The target is phosphoribosylformylglycinamidine synthase subunit PurS.

Target sequence: MEITVNIFFKEGVLDPQGKAIQKALHSLNFHKVSEVKIAKQIKIKLDEKDKEKAKKEVIQMCEELLVNSVIEDYELVL

Starting nanobody, numbered sequentially along the chain: QVQLVESGGGLVQPGGSLRLSCAASGFTFDDDIIQTMGWFRQAPGQGLEAVAAIQVVLGTTYYADSVKGRFTISRDNSKNTLYLQMNSLRAEDTAVYYCAAQNIVSPLRPSYAKYWGQGTLVTVSS

Backbone model:
């Protein structure tokens, strides 16, 4: 089964790549851009048929490795 | 079609206890739609405050510092219901309490919440 994780910066956390893109867009005359934010999507295929077990495992992977809980939040898409 | 309905609010004396319920319909706690549920409150003239939340898969709970040790969040999957047990109530706990739900796993925030109840009033006064 495949579970998708969307990972994004917490509210108030600086997004360096987003800031760099915003500056580049301003230099190309897109001056109405007030903010650019970058997120990442991780797609996980696992050999598990039980949907609830799969959710628990993926959340554990996020808590232990995939998500930096100091600066990021995440959602699951199933 | 997702609906959250709060109940159990009312008038209580300081030091008293009250139990709020949030009945959910249009989904179950086992669905993919909801990952974190909990309670906001809004006192008169104040903004929303996240009071307590539970992550529905791992059971992790979160509490505002102002309610830690006094409030307990829990859920009953068989009844599709979320509970907030409020003990040692104080006048400053007077507010409209809203049940809310979000697909984001992280702690409850107003900007993340997709589904809201209509609120139940809790008044703590002698």
């Amino acid at each position: 089964m495949e579970i998708t994780v969307n990972i994004f910066f917490k509210e108030g956390v600086l997004d360096p790549q987003g800031k760099a893109i915003q500056k580049a867009l301003h230099s190309l005359n897109f001056h109405k851009v007030s903010e650019v934010k970058i997120a990442k999507q991780i797609k996980i295929k696992l050999d598990e048929k039980d949907k609830e077990k799969a959710k628990k495992e993926v959340i554990q992977m996020c808590e232990e490795l995939l998500v930096n809980s100091v600066i990021e939040d995440y959602e699951l898409v199933l | 079609q997702v609906q959250l309905v709060e109940s159990g609010g009312g008038l209580v004396q300081p030091g008293g206890s009250l139990r709020l319920s949030c009945a959910a319909s249009g989904f179950t706690f086992d669905d993919d739609i909801i990952q974190t549920m909990g309670w906001f409150r809004q006192a008169p003239g104040q903004g929303l405050e996240a009071v307590a939340a539970i992550q529905v898969v791992l059971g992790t709970t979160y509490y505002a510092d102002s309610v830690k040790g006094r409030f307990t969040i829990s859920r009953d999957n068989s009844k599709n219901t979320l509970y907030l047990q409020m003990n040692s109530l104080r006048a400053e706990d007077t507010a409209v309490y809203y049940c809310a739900a979000q697909n984001i796993v992280s702690p409850l925030r107003p900007s993340y919440a997709k589904y809201w109840g209509q609120g139940t009033l809790v008044t703590v006064s002698s």

Nothing here has been measured; all structures and effects on binding are a model's predictions.

## Round 1: D32L/L58F

The binder's D32, in CDR1, forms salt bridges with target K51 and K55 and rests against L78. Its L58, in CDR2, lies against target I59. What does D32L/L58F do?

Prediction: The pair is predicted to be deleterious, and the starting design stays. The model cannot place the variant reliably. Losing the charge that faces the lysines is a plausible cause, though the bulkier F58 may share the blame.

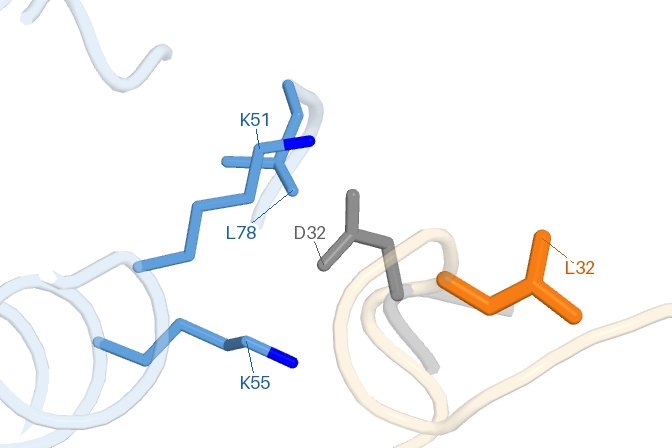
D32L beside target K51, K55 and L78, with the old side chain gray, the new one orange and target residues blue. Here and below, any dashes link polar atoms that lie close in one sampled model; the text follows the consensus of the predictions, so the two can differ.

## Round 2: N103S

In the binder's CDR3, N103 only grazes target E75. How does the shorter side chain of N103S fare?

Prediction: The mutation is predicted to be neutral and is not kept. S103 hydrogen-bonds to E75, and binder I104 now leans on that glutamate too. Perhaps the new bond merely replaces one to water.

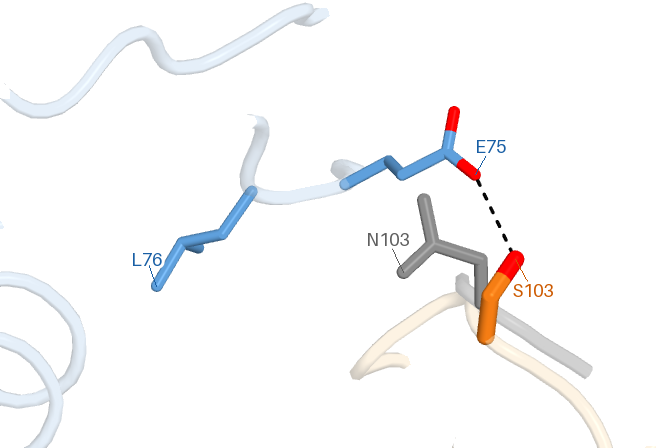
N103S with target E75 and L76.

## Round 3: D31S/S106R

Binder D31 has no lasting contact, while S106 sits against target D73 and hydrogen-bonds to it. What follows from D31S/S106R?

Prediction: The pair is predicted to boost binding and becomes the best design so far. R106 forms a salt bridge with target E63, despite nearing the positive K10, and S31 brushes target K55. The salt bridge is a likely contributor, but this round cannot separate the mutations.

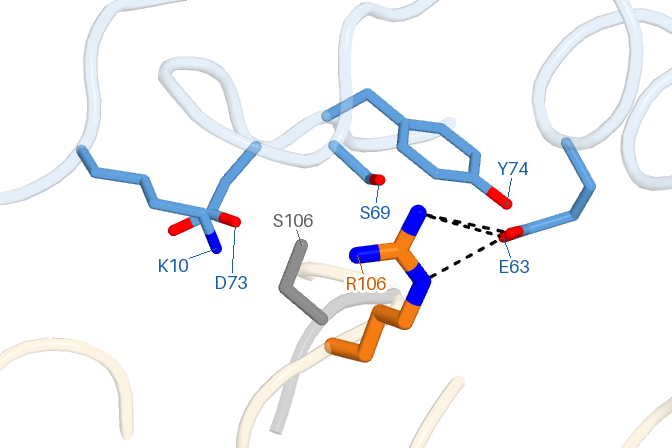
S106R among target K10, E63, S69, D73 and Y74.

## Round 4: Q35Y

Binder Q35, in CDR1, makes only glancing contact with K55 and I59 on the target's helix. What happens when Q35Y puts a ring there?

Prediction: A large predicted gain, and the mutation is carried forward. Y35 lies against target K55, I59 and L76. Binder D32 settles against target K51, and R106 adds a salt bridge to target D73 and contact with Y74, while N103 loses a hydrogen bond to the target's L76 backbone. The ring probably covers a nonpolar patch between helix and strand that glutamine leaves exposed.

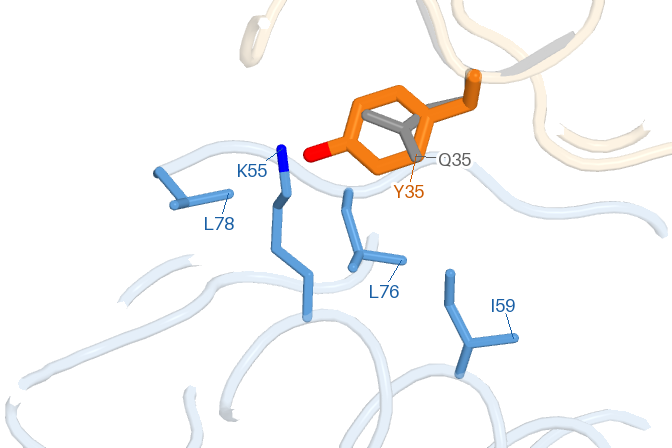
Q35Y with target K55, I59, L76 and L78.

## Round 5: D30R/V105F/S111Y

Binder D30 touches target E52 and has a backbone hydrogen bond with K55. V105 lies against target Y74, pairing backbone to backbone, and S111 skims target E11. Where does D30R/V105F/S111Y land?

Prediction: It comes out far behind in the prediction and is dropped. No dependable bound structure emerges. Phenylalanine might crowd the backbone pairing, but any of the three mutations could be responsible.

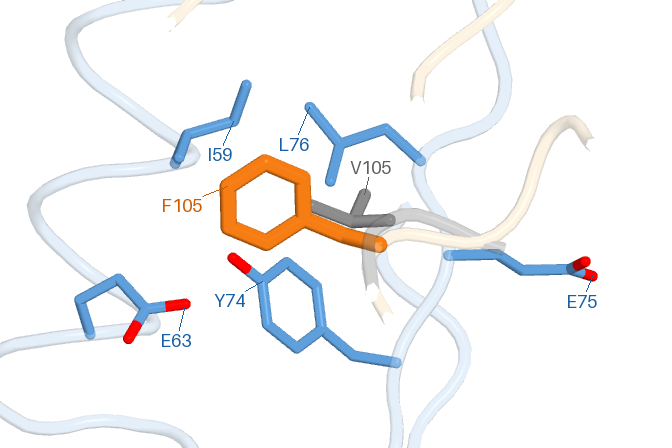
V105F near target I59, E63, Y74, E75 and L76.

## Round 6: D32Y/L58E/V105I

Binder D32 pairs with target K51 and K55, close to the negative E52. L58 covers target K56 and I59, and V105 holds target Y74. What should we expect of D32Y/L58E/V105I?

Prediction: The variant is predicted to bind far more weakly and is discarded. Its placement is uncertain, so new contacts cannot be read. Removing salt bridges and putting a charge beside the nonpolar I59 could both be costly.

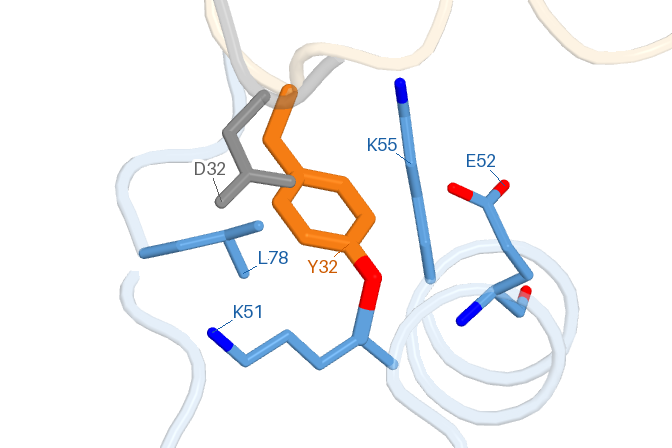
D32Y beside target K51, E52, K55 and L78.

## Round 7: Y112K

Binder Y112 rests on target F8 and D73 and hydrogen-bonds to the latter. How does Y112K, a positive charge near that aspartate, compare?

Prediction: A large predicted loss, so tyrosine stays. The model finds no convincing way to dock the variant. Lysine presumably cannot replace a ring that covers F8 while offering a hydroxyl to D73.

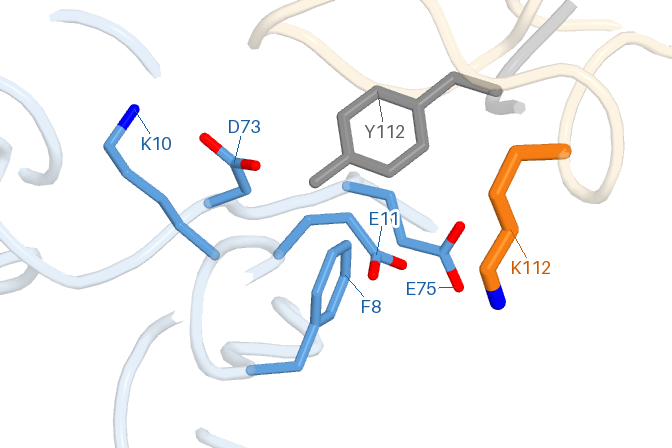
Y112K with target F8, K10, E11, D73 and E75.

## Round 8: L58M/Y112L

Binder L58 contacts target K56 and I59, and Y112 contacts target F8 and D73. What if L58M/Y112L offers other hydrophobic side chains at both sites?

Prediction: The pair is predicted to diminish binding sharply and is set aside, with no trustworthy complex to inspect. Leucine lacks tyrosine's ring and hydroxyl, which would fit round 7, although M58 may also matter.

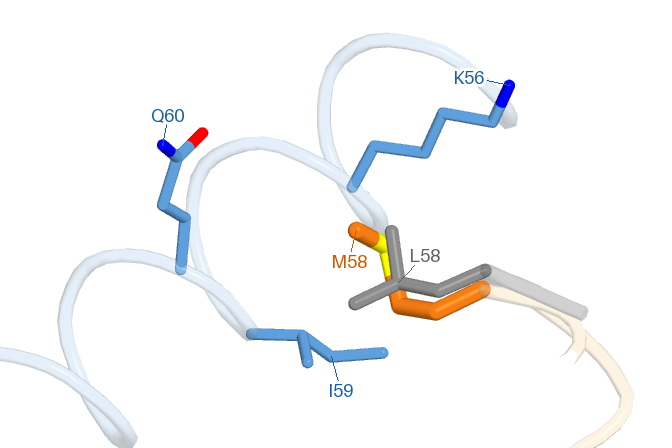
L58M near target K56, I59 and Q60.

## Round 9: R106L

Binder R106 bridges to target E63 and D73 and touches S69 and Y74, but sits near the like-charged K10. What comes of removing its charge with R106L?

Prediction: The mutation is predicted to be strongly deleterious, and arginine remains. L106 hardly reaches D73. The lost salt bridges and packing apparently outweigh any relief from repulsion.

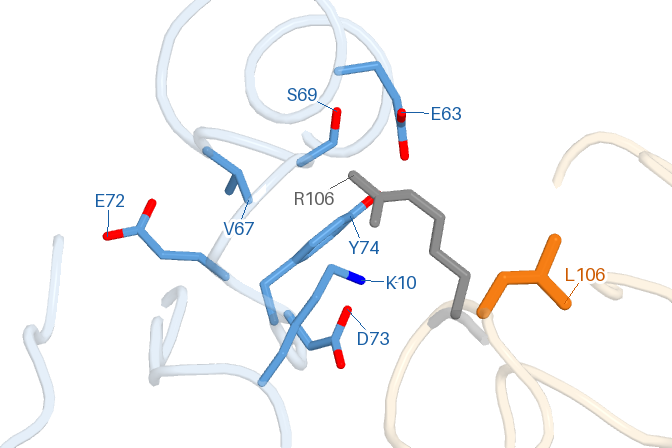
R106L among target K10, E63, V67, S69, E72, D73 and Y74.

## Round 10: D32G

Binder D32 also has mixed neighbours: its partners K51 and K55 on the target, and the like-charged E52. What happens when D32G removes the side chain?

Prediction: The variant falls far behind in the prediction and is not kept. G32 scarcely meets K55, and binder S31 loses its backbone hydrogen bond to that lysine. The missing salt bridges are the likely cause, and glycine may also loosen the loop.

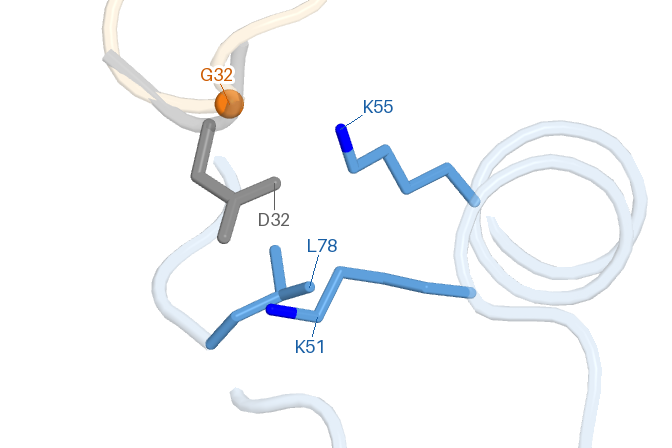
D32G with target K51, K55 and L78.

## Round 11: I104F/Y112T

Binder I104 and Y112 both press on target F8, and Y112 also bonds to target D73. I104F/Y112T adds a ring at one position and removes it from the other. How does the exchange go?

Prediction: A large predicted loss, and neither mutation is kept. No reliable binding arrangement is found. Losing Y112 again seems the simplest explanation, leaving the effect of F104 unknown.

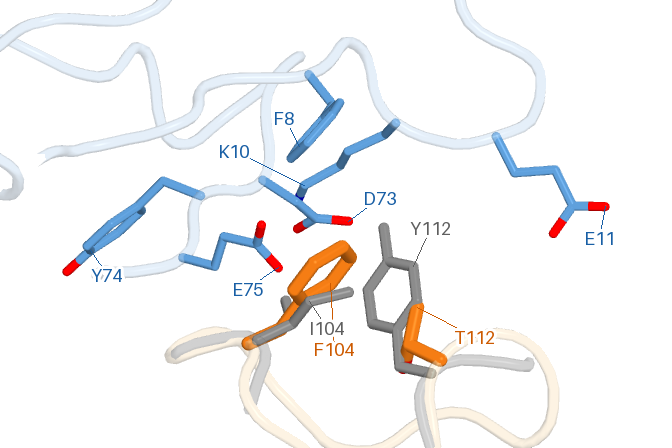
I104F/Y112T with target F8, K10, E11, D73, Y74 and E75.

## Round 12: N103S/I104V

In the best design so far, N103 hydrogen-bonds to target E75 and I104 touches target F8. What does trimming both with N103S/I104V do?

Prediction: The pair is predicted to be beneficial and is carried forward. S103 and V104 keep the same partners, so the contacts do not explain the gain. The neutral result of round 2 hints at a role for V104, but that test used a different background.

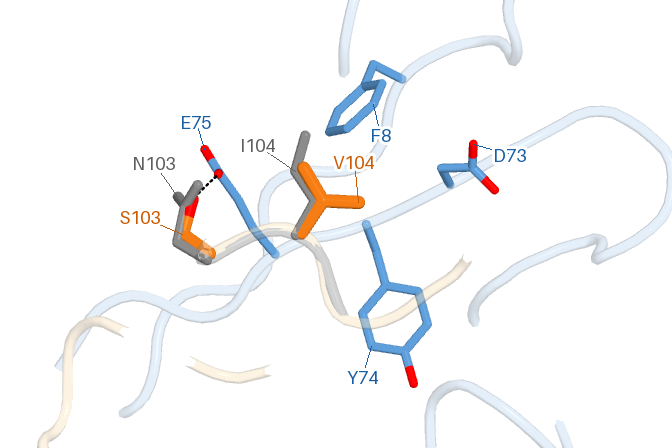
N103S/I104V beside target F8, D73, Y74 and E75.

## Round 13: I33S/V56L/R109Y

Binder I33 and V56 make no persistent contact with the target, while R109 forms a salt bridge with target E11. Which way does I33S/V56L/R109Y go?

Prediction: This variant is predicted to bind more tightly and becomes the best design so far. Y109 lies against E11 and hydrogen-bonds to it, and binder D30 now touches the like-charged target E52. Tyrosine may suit E11's loop, or S33 and L56, still out of contact, may reshape the binder's own loops; none is tested alone.

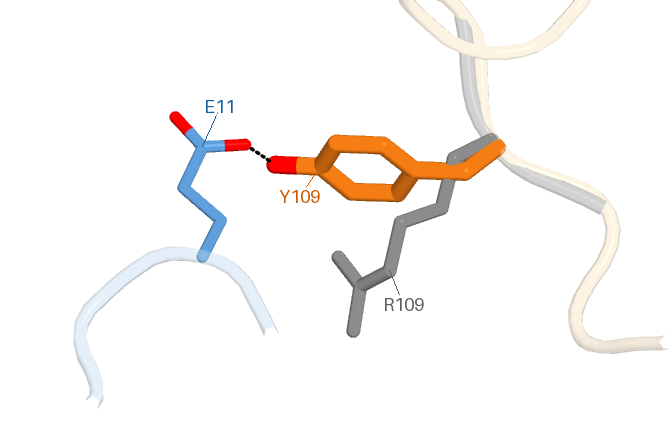
R109Y with target E11.

## Round 14: R106S

Binder R106 pairs with target E63 and D73 and rests on S69. What does R106S, a return to the original serine, bring?

Prediction: It is predicted to diminish binding, so arginine stays. S106 only brushes D73, and binder D30 no longer rests on target E52. Together with round 9, this suggests that arginine's reach and charge matter.

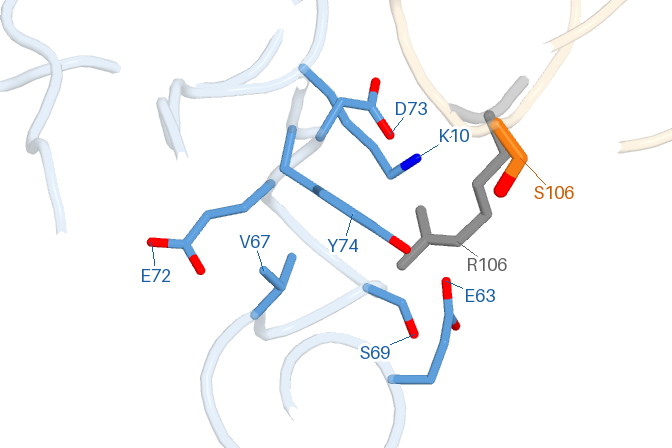
R106S among target K10, E63, V67, S69, E72, D73 and Y74.

## Round 15: D32A

Binder D32 still bridges target K51 and K55. How does D32A, which removes the charge without glycine's flexibility, perform?

Prediction: It is predicted to bind much more weakly and is rejected. A32 just grazes K55, and packing is lost between binder D30 and target E52 and between binder R106 and target S69. Charge, more than flexibility, thus seems to explain round 10.

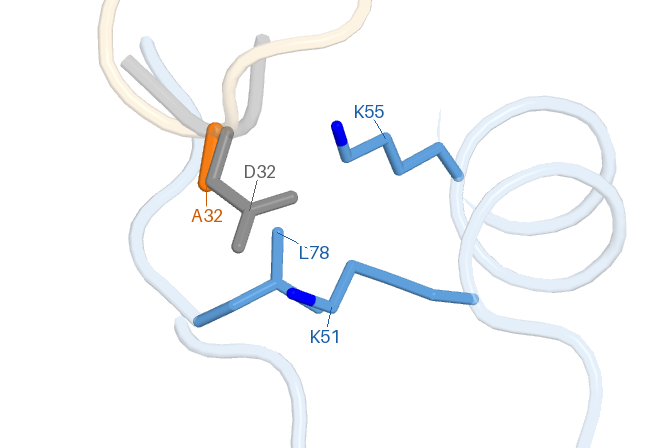
D32A beside target K51, K55 and L78.

## Round 16: D32I/S111A

Binder D32 holds the two target lysines, while S111 lightly touches target E11. What results when D32I/S111A makes both nonpolar?

Prediction: A large predicted loss, and the pair is dropped. Neither new residue keeps a steady contact. Binder S31 loses its bond to target K55, and D30 and Y35 stop packing against target E52 and I59, respectively. Without the aspartate, CDR1 may sit less snugly.

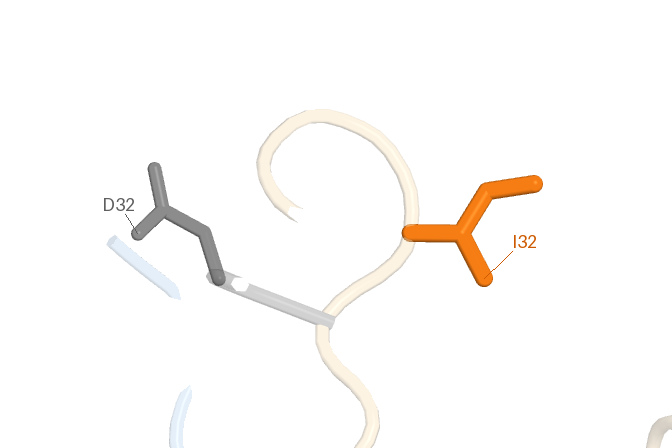
D32I, with the old binder laid onto the new pose and no target residue near enough to draw.

## Round 17: D32W/Y35T

Binder D32 pairs with target K51 and K55, and Y35 covers target K55, I59 and L76. What if D32W/Y35T moves the aromatic bulk to position 32?

Prediction: The pair is predicted to be strongly deleterious and is not adopted. W32 spreads over target I3, K51, K55 and L78, with a backbone hydrogen bond to K55, but T35 hardly reaches that lysine and binder D30 loses its bond to it. Broad packing apparently cannot repay the loss of both salt bridges and tyrosine.

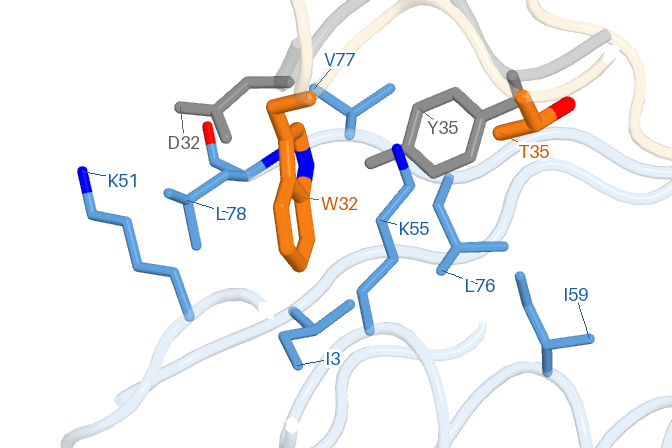
D32W/Y35T with target I3, K51, K55, I59, L76, V77 and L78.

## Round 18: Y35Q/R106S

Binder Y35 lies on target K55, I59 and L76, and R106 reaches target E63, S69 and D73. How does restoring both starting residues with Y35Q/R106S turn out?

Prediction: It comes out far behind in the prediction and is not kept. Q35 and S106 make only faint contacts, and binder S31 loses its bond to K55, although V104 gains contact with target D73. The loss exceeds that of R106S alone, which supports a separate contribution from Y35.

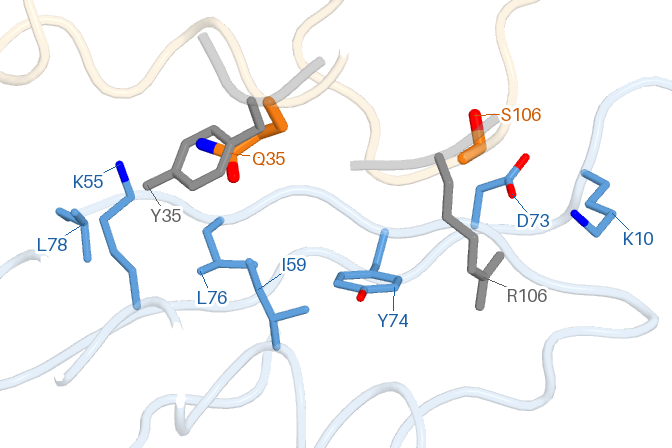
Y35Q/R106S with target K10, K55, I59, D73, Y74, L76 and L78.

## What PurS wants from a binder

The best design overall comes from round 13. It carries D31S/I33S/Q35Y/V56L/N103S/I104V/S106R/R109Y and is predicted to bind far more tightly than the start, in a confidently modelled complex.

Final sequence: QVQLVESGGGLVQPGGSLRLSCAASGFTFDSDSIYTMGWFRQAPGQGLEAVAAIQLVLGTTYYADSVKGRFTISRDNSKNTLYLQMNSLRAEDTAVYYCAAQSVVRPLYPSYAKYWGQGTLVTVSS

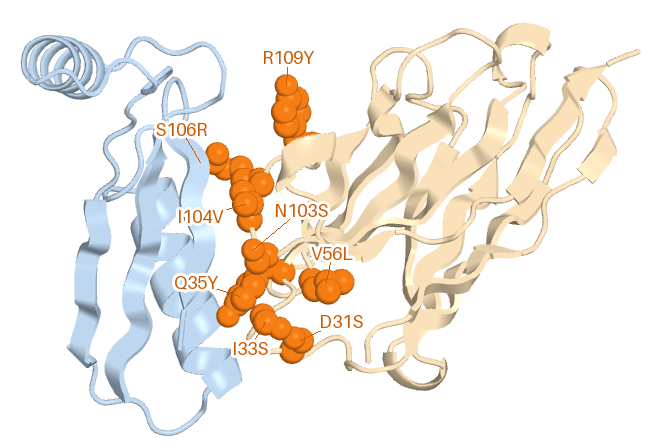
The final complex, with the target pale blue, the binder pale orange and side chains that differ from the start as orange spheres.

Along the target's helix, the predictions favor an aspartate at binder position 32, facing target K51 and K55, and a tyrosine at 35, covering target K55, I59 and nearby L76. The binder's nonpolar V57 and L58 extend this contact over target K56 and I59.

Along the target's strands, they favor an arginine at binder position 106, reaching target E63 and D73, and a tyrosine at 112, serving target F8 and D73. Binder V105 pairs its backbone with target Y74. Small residues at 103 and 104 and a tyrosine at 109 are favored only as parts of combined mutations.

The predictions argue against uncharged replacements for binder D32, whatever their size, against shorter, neutral residues in place of R106, and against giving up the ring of Y35 or Y112.